# Designing a minibinder for a helical surface of a Streptomyces DsbA family protein

The binder covers one face of a helix on its target, a DsbA family protein from Streptomyces, along with the short turn that precedes it. Leucines and alanines form a nonpolar strip on this face, bordered by acidic side chains and an arginine toward each end.

Target sequence: MDNTHPPVTLDVWCELQCPDCHRSVSDLRALRERYGDALEIRLRHFPLDKHKHAYAAAQAFEEAYEQGRGDAYAEAVLARTAELGERGEELLVEVAGELGLDSGEVESALIDGRHLLAVDADQAEGRAIGVTGTPTYVIDGERLDGGKSQEGLRERVEEITDRLLAS

Starting design, a helical minibinder of 70 residues: SSEYEFRILAKVVEYEKRFREFARNADDLEAALNEFYREAYGRANDEEREALDVMYGYAKRFVRRRRRAQ

Computed backbone of the complex, before any changes:
């Protein structure tokens, strides 16, 4: 019965302690507004070695995503990267509570490591496809590096998305 | 190499999915994990055995730390 066009996927290789990933938030919001369900934006984990809490933040994001608030959680944590660097997991649990999530389950997820495989698998895939920094956008097999400059990246994503949706 | 690491972790994810299906009705998750591991290991080649050992590490951590599952 359902003959809908499959959504276009934009993978954003990112980690939640990265200030450059925070700078991409406004473009991602604009893309969500423009394309709605036609464009699926997925956070792909690429924790950087230099960021002490990136792994914990990725796992907390996965739990928030399962609770239905992944995007809101990522944006809230990204707005506070300096604070994340200082407070670590305490902040990650606090943000979950602020968003009305089951913050005890977020804390449990950090302790039992239930999401660690998903984070490690994303990082390995990122390395295999040539991701070297964050954020990196991947759409239709094209890799767009946003770590040095994000100028023109949203426009390029729009161009590719429009082409795929018209076909 | 990063391609090798990705290939191994992709197999780990596949085995973890298979374990979840195998264990969906299990009363004792640790016993189910050990049974799944033993059976899959016996059929596996060298790369698959490496992936199974990695999967076992992730899954054993989870099943041992479950506070509600008794």
């Amino acid at each position: 019965m359902d003959n809908t066009h499959p959504p276009v996927t934009l993978d954003v290789w990112c980690e939640l302690q990265c200030p450059d990933c925070h700078r991409s938030v406004s473009d991602l919001r604009a893309l969500r507004e423009r394309y709605g369900d036609a464009l699926e934006i997925r956070l792909r984990h690429f924790p950087l070695d230099k960021h002490k809490h990136a792994y914990a933040a990725a796992q907390a994001f996965e739990e928030a995503y399962e609770q239905g608030r992944g995007d809101a959680y990522a944006e809230a944590v990204l707005a506070r990267t300096a604070e994340l660097g200082e407070r670590g997991e305490e902040l990650l649990v606090e943000v979950a509570g602020e968003l009305g999530l089951d913050s005890g389950e977020v804390e449990s997820a950090l302790i039992d490591g239930r999401h660690l495989l998903a984070v490690d698998a994303d990082q390995a895939e990122g390395r295999a496809i040539g991701v070297t920094g964050t954020p990196t956008y991947v759409i239709d097999g094209e890799r767009l590096d946003g770590g040095k400059s994000q100028e023109g990246l949203r426009e390029r994503v729009e161009e590719i998305t429009d082409r795929l949706l018209a076909s | 190499s990063s391609e090798y690491e990705f290939r191994i972790l992709a197999k780990v994810v596949e085995y973890e999915k298979r374990f979840r299906e195998f264990a969906r009705n299990a009363d004792d998750l640790e016993a189910a994990l050990n049974e799944f591991y033993r059976e899959a290991y016996g059929r596996a080649n060298d790369e698959e055995r490496e992936a199974l050992d990695v999967m076992y590490g992730y899954a054993k951590r989870f099943v041992r730390r479950r506070r509600r599952a008794q």

All structures and binding effects described here come from computation, not from measurement.

The binder's first helix follows the strip from target Arg127 to Leu117. Its third helix covers the stretch from target Ile111 to Asp120. Each trial is compared with the working design, the best variant up to that point.

## The aromatic contacts and the edge of the strip

Trial 1 changes Phe6 to Tyr and Tyr58 to Leu, and predicted binding is much weaker. In the starting binder, Phe6 lies against target Ala124, Glu125 and Ala128, while Tyr58 meets target Leu116, Leu117 and Asp120. The variant cannot be placed reliably on the target, and the effects of its two mutations cannot be separated.

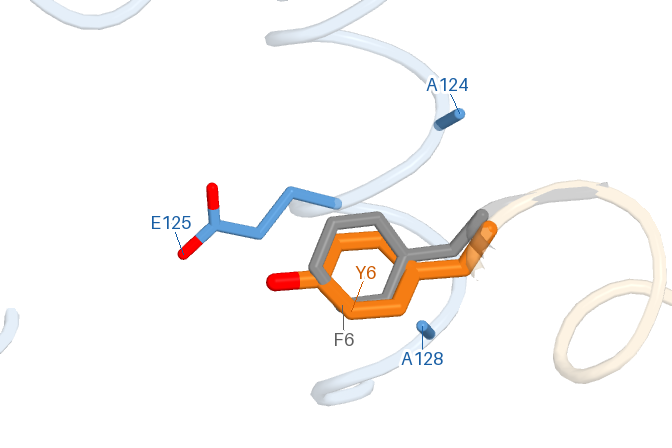
Binder Phe6 to Tyr, overlaid on the earlier pose, with the old side chain gray, the new one orange and target Ala124, Glu125 and Ala128 blue. Dashes in these pictures mark polar contacts in a single prediction; the text follows the consensus of the predictions, so the two can differ.

In trial 2, Glu16 to Ile gives a far lower predicted affinity. The glutamate, on the binder's first helix, rests against target Leu117. Isoleucine might seem a natural partner for leucine, yet no dependable bound arrangement emerges, suggesting that the charge or polarity of glutamate matters here.

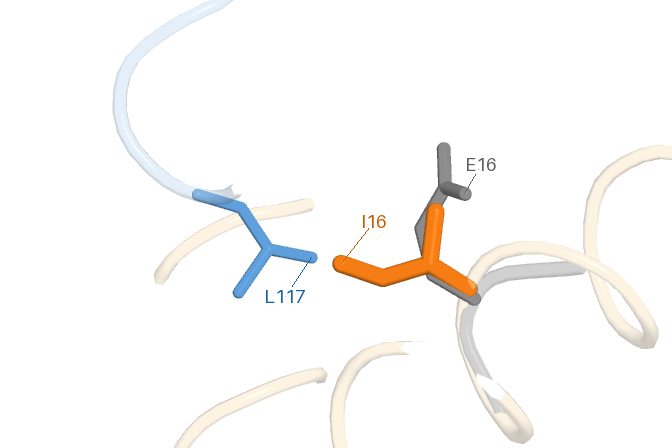
Binder Glu16 to Ile beside target Leu117, overlaid on the earlier pose.

Phe62 to Ser, in trial 3, is predicted to be harmful. This ring on the third helix leans against target Asp112 and Arg114, and without it the binder's placement is uncertain. Charged side chains also offer carbon surface for packing, and serine is probably too small to cover it.

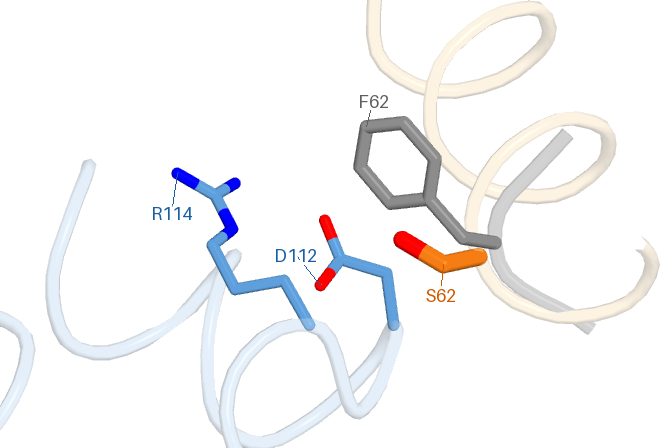
Binder Phe62 to Ser near target Asp112 and Arg114.

Trial 4 changes Tyr58 to Met, and the modelled interaction gets much weaker. Tyrosine both packs against target Leu116, Leu117 and Asp120 and forms a hydrogen bond to that aspartate. Methionine has neither the ring nor the hydroxyl, which may explain why the variant finds no clear position on the target.

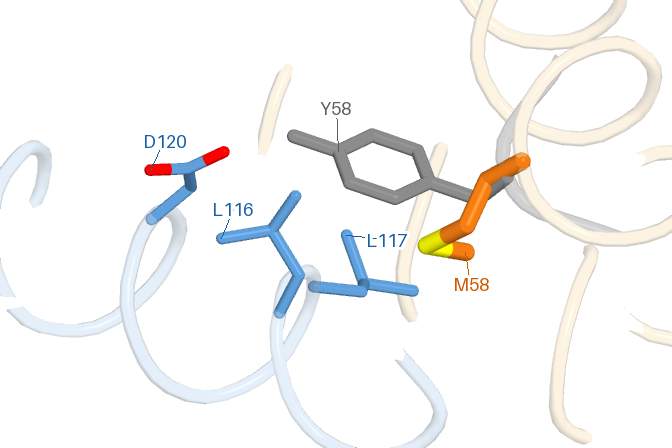
Binder Tyr58 to Met, overlaid on the earlier pose, with target Leu116, Leu117 and Asp120.

## The amino terminus and the periphery

With Ser2 to Asp, trial 5 yields a far better predicted binder. Both residues touch target Arg127 from the start of the first helix. A negative charge plausibly complements the arginine, although no salt bridge is evident, and aspartate also tends to stabilize the amino end of a helix. Asp2 enters the working design.

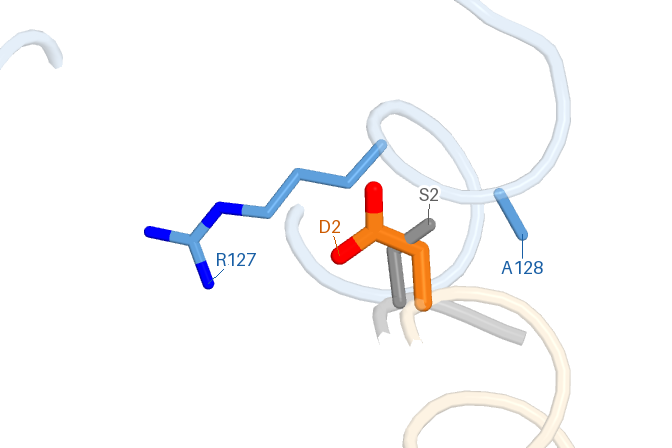
Binder Ser2 to Asp beside target Arg127 and Ala128.

Trial 6 combines Glu35 to Arg with Arg68 to Glu, leaving predicted affinity about the same. These positions, on the binder's second and third helices, make no lasting target contact before or after. A salt bridge between binder Glu5 and target Arg127 disappears at no apparent net cost. Neither mutation is kept.

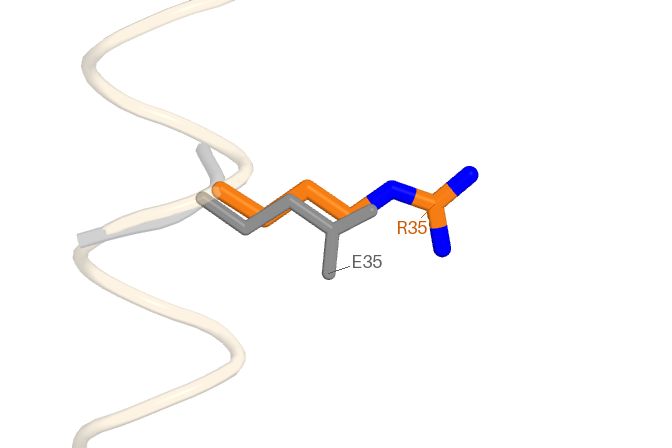
Binder Glu35 to Arg, with no target residue near enough to show.

Trial 7 pairs Tyr4 to His with Arg61 to Glu, and predicted binding is much stronger. Binder position 4 has no steady target contact in either form. Arg61 only grazes target Gly113 and Leu116, and the glutamate makes no persistent contact. The contacts do not explain the gain, and neither mutation can be credited alone. Both are carried forward.

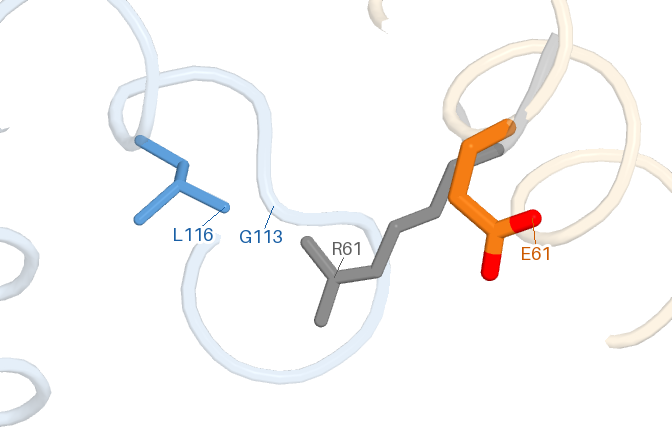
Binder Arg61 to Glu near target Gly113 and Leu116.

## The first helix along the nonpolar strip

In trial 8, Val13 to Ser makes a much poorer predicted binder. Valine sits against target Leu117, whereas serine merely brushes that leucine and target Ala121. The likely cost is lost hydrophobic packing, since a small polar side chain covers leucine less well than a branched nonpolar one.

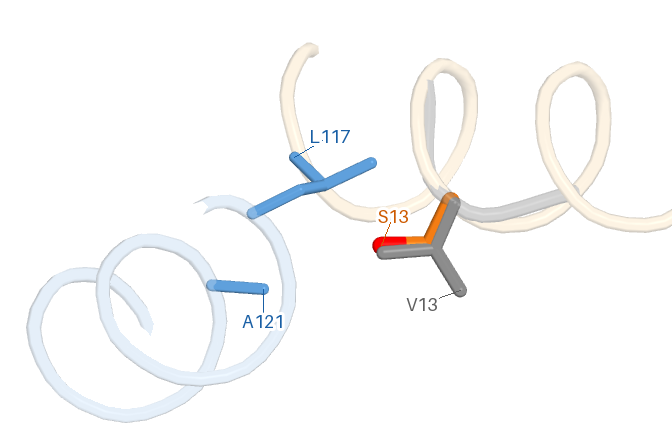
Binder Val13 to Ser with target Leu117 and Ala121.

Trial 9 changes Phe6 to Leu and Phe62 to Tyr, and predicted affinity is lower. Leu6 still reaches target Glu125 and Ala128 but loses Ala124, while Tyr62 retains target Asp112 and Arg114. Elsewhere, binder Leu9 shifts from target Asp120 to Ala124, and binder Asp2 and Glu5 lose their packing against target Arg127 and Ala124, respectively. Binder Arg20 gains a salt bridge to target Glu66, and binder Tyr58 gains packing against target Asp120. Either mutation could drive this rearrangement.

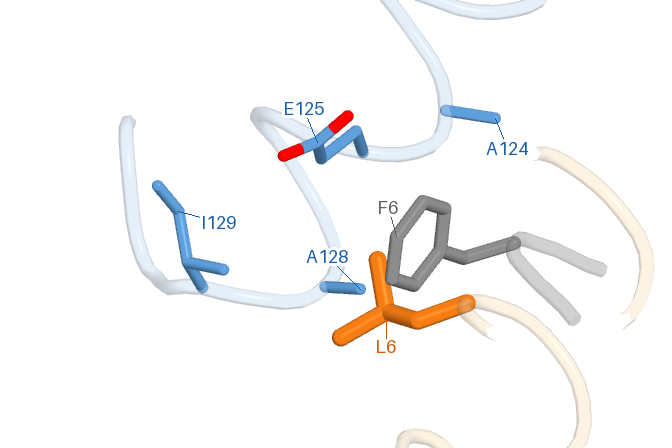
Binder Phe6 to Leu among target Ala124, Glu125, Ala128 and Ile129.

Glu16 to Arg, in trial 10, is predicted to be very harmful. Glutamate touches target Leu117, but the arginine variant has no trustworthy placement. Together with the isoleucine result, this suggests a preference for an acidic side chain, perhaps because target Arg114 lies nearby.

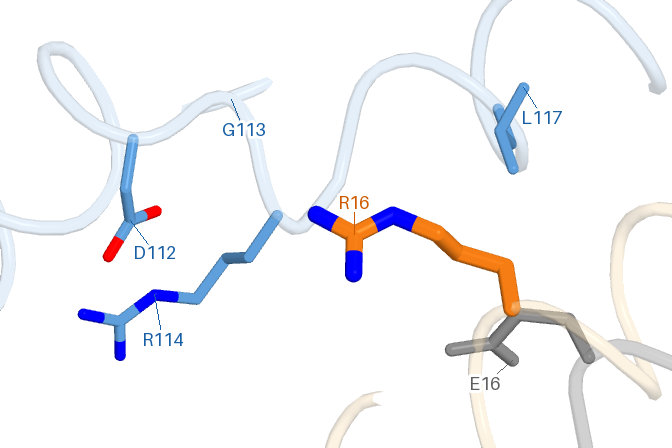
Binder Glu16 to Arg with target Asp112, Gly113, Arg114 and Leu117.

When trial 11 changes Phe6 to Ser, the modelled interaction gets weaker. Serine keeps contact with target Ala124 but gives up Glu125 and Ala128. Alanines leave room on a helix surface for a large partner, and the phenyl ring probably fills that space better.

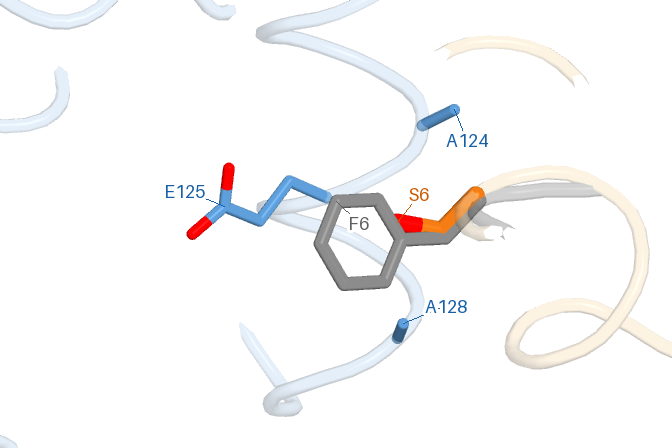
Binder Phe6 to Ser facing target Ala124, Glu125 and Ala128.

## Around target Arg127 and Asp120

Trial 12 changes Asp2 to Leu, and predicted affinity is far lower. Aspartate contacts target Arg127 and Ala128, while leucine meets only the arginine and cannot complement its charge. Binder Glu5 also loses target Ala124, and binder Leu9 loses target Asp120, so the disturbance seems to extend along the helix.

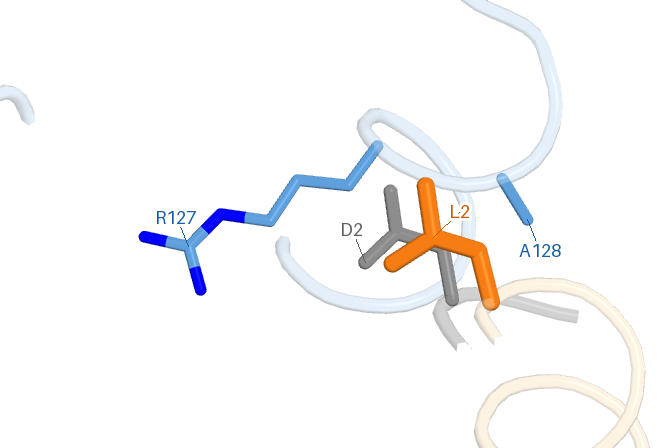
Binder Asp2 to Leu beside target Arg127 and Ala128.

In trial 13, Tyr58 to Trp leaves predicted binding much weaker. Tyrosine lies on target Leu116 and Leu117 while hydrogen bonding to target Asp120, whereas the tryptophan variant cannot be positioned with confidence. An aromatic ring alone appears insufficient. As with methionine, the probable problem is losing tyrosine's particular shape and well-placed hydroxyl.

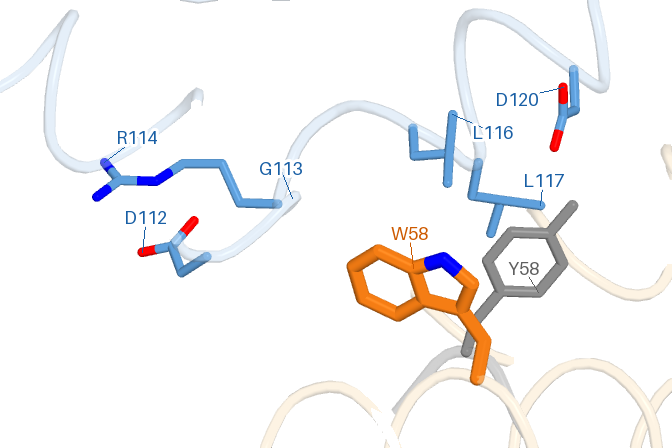
Binder Tyr58 to Trp, overlaid on the earlier pose, with target residues including Leu116, Leu117 and Asp120.

Trial 14 joins Asp2 to Glu with Glu5 to Met and produces a far poorer predicted binder. Glu2 keeps target Arg127 but loses Ala128. Met5 only skims target Ala124, where glutamate had packed, and binder Leu9 loses target Asp120. Both mutated positions give up contact, so either may contribute.

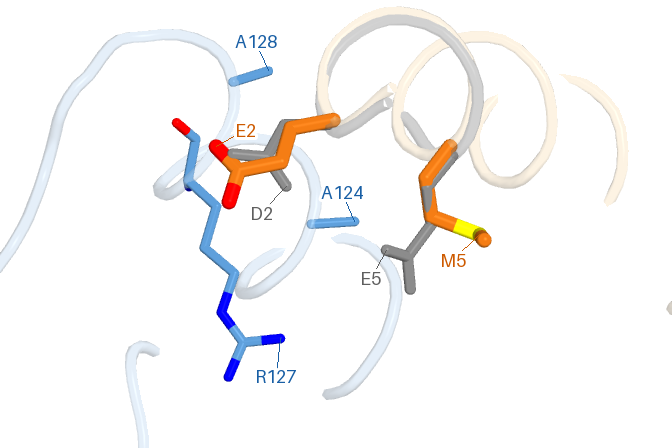
Binder Asp2 to Glu and Glu5 to Met with target Ala124, Arg127 and Ala128.

With Asp2 to Glu and Asn34 to Asp in trial 15, the modelled interaction gets far weaker. Again Glu2 touches target Arg127 without Ala128, while position 34, on the binder's second helix, has no stable target contact either way. The shared mutation suggests that length matters at position 2 as well as charge, though glutamate is not tested alone.

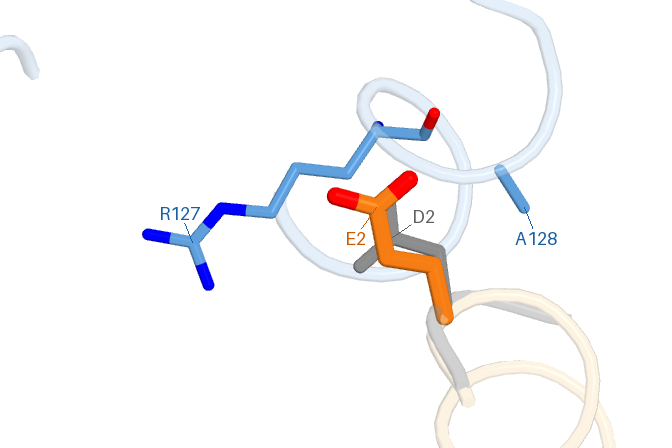
Binder Asp2 to Glu next to target Arg127 and Ala128.

## The central patch and the carboxyl terminus

Trial 16 changes Phe6 to Arg and Val13 to His, giving much lower predicted affinity. The original residues cover target Ala124, Glu125 and Ala128 at one site and target Leu117 at the other. No reliable complex is modelled for the variant. Charged or polar groups probably suit this strip poorly, but each mutation's share is unknown.

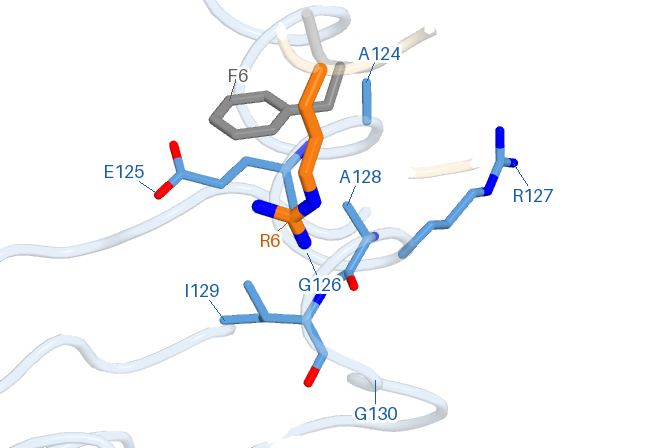
Binder Phe6 to Arg, overlaid on the earlier pose, with target Ala124 through Gly130.

Arg68 to Ala, in trial 17, is predicted to be harmless, with no clear gain. Neither side chain holds a target contact from this position near the binder's carboxyl terminus, consistent with trial 6. The working design retains arginine.

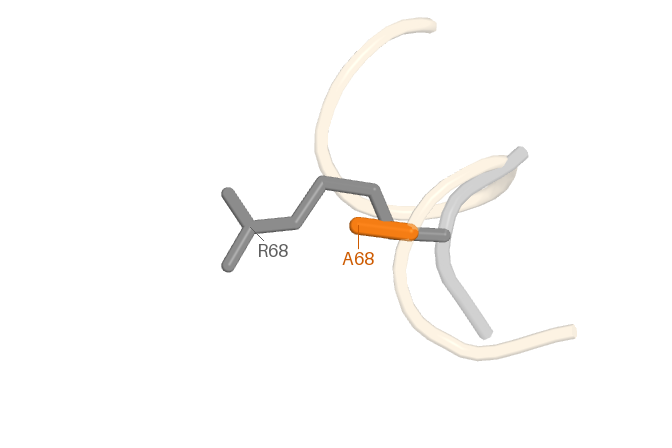
Binder Arg68 to Ala, with no target residue close enough to draw.

Trial 18 combines Val13 to Lys and Glu16 to Arg, and predicted binding is far weaker. Both original residues rest on target Leu117, and the variant has no well-defined placement. Added positive charge near target Arg114 may be unfavorable. Arginine at binder position 16 is already very costly alone, so the lysine's contribution is unclear.

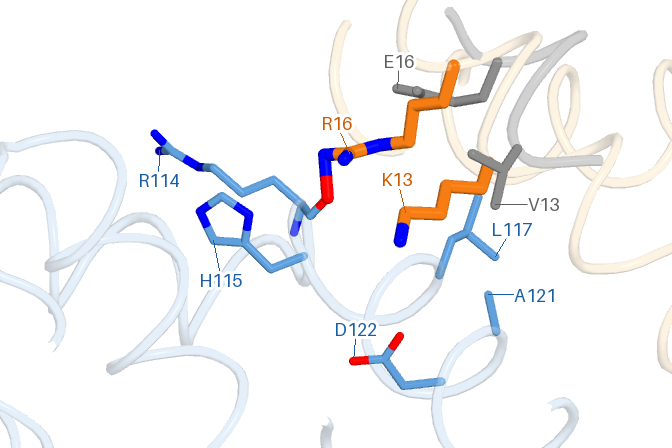
Binder Val13 to Lys and Glu16 to Arg with target Arg114, His115, Leu117, Ala121 and Asp122.

In trial 19, Val12 to Ala gives higher predicted affinity. Alanine preserves valine's contact with target Leu117. Binder Arg20 gains packing against target Arg114 and binder Tyr58 against target Asp120, while binder Leu9 loses that aspartate. The smaller side chain may let its neighbors settle closer, and alanine also favors helices more than valine does. The mutation is kept.

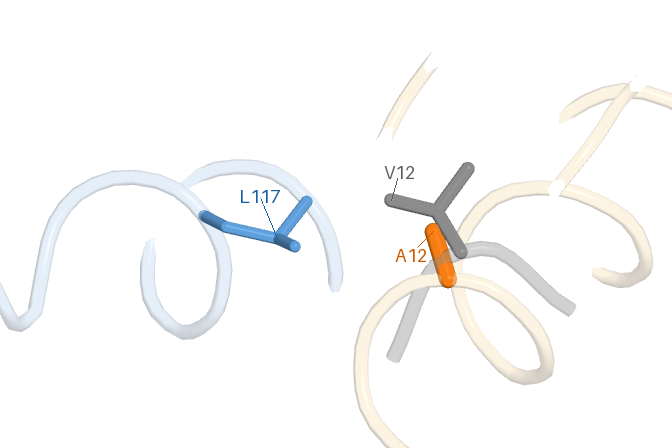
Binder Val12 to Ala against target Leu117.

## The whole interface

The best design overall carries Ser2 to Asp, Tyr4 to His, Val12 to Ala and Arg61 to Glu. Its predicted binding is far stronger than that of the starting design, and its interface is modelled with confidence.

Final sequence: SDEHEFRILAKAVEYEKRFREFARNADDLEAALNEFYREAYGRANDEEREALDVMYGYAKEFVRRRRRAQ

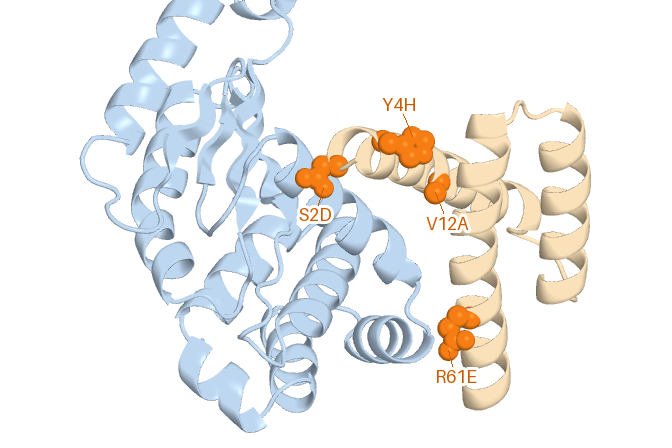
The final complex, with the target pale blue, the binder pale orange and side chains that differ from the start as orange spheres.

The predictions favor a binder that covers the nonpolar strip with side chains of matching size. Around target Leu117, that means a small Ala12, a nonpolar Val13 and an acidic Glu16. Farther along, binder Leu9 meets target Ala121, and the broad ring of binder Phe6 spans target Ala124, Glu125 and Ala128. A short acidic residue, binder Asp2, is preferred beside target Arg127.

On the binder's third helix, the predictions favor Tyr58, which combines leucine packing with a hydrogen bond to target Asp120, and the ring of Phe62 against target Asp112 and Arg114. Binder arginines complete this end of the model, though none of them is varied: Arg20 hydrogen bonds to the backbone of target Arg114, Arg65 touches target Asp112, and Arg66 forms a salt bridge with it. Binder His4 and Glu61 are favored as a pair, for reasons the contacts do not reveal.

The predictions argue against serine at binder positions 6, 13 and 62, isoleucine or arginine at 16, methionine or tryptophan at 58, and leucine or probably glutamate at 2. Similar chemistry is no guarantee of a safe mutation on this surface, where side-chain length and shape also appear to matter.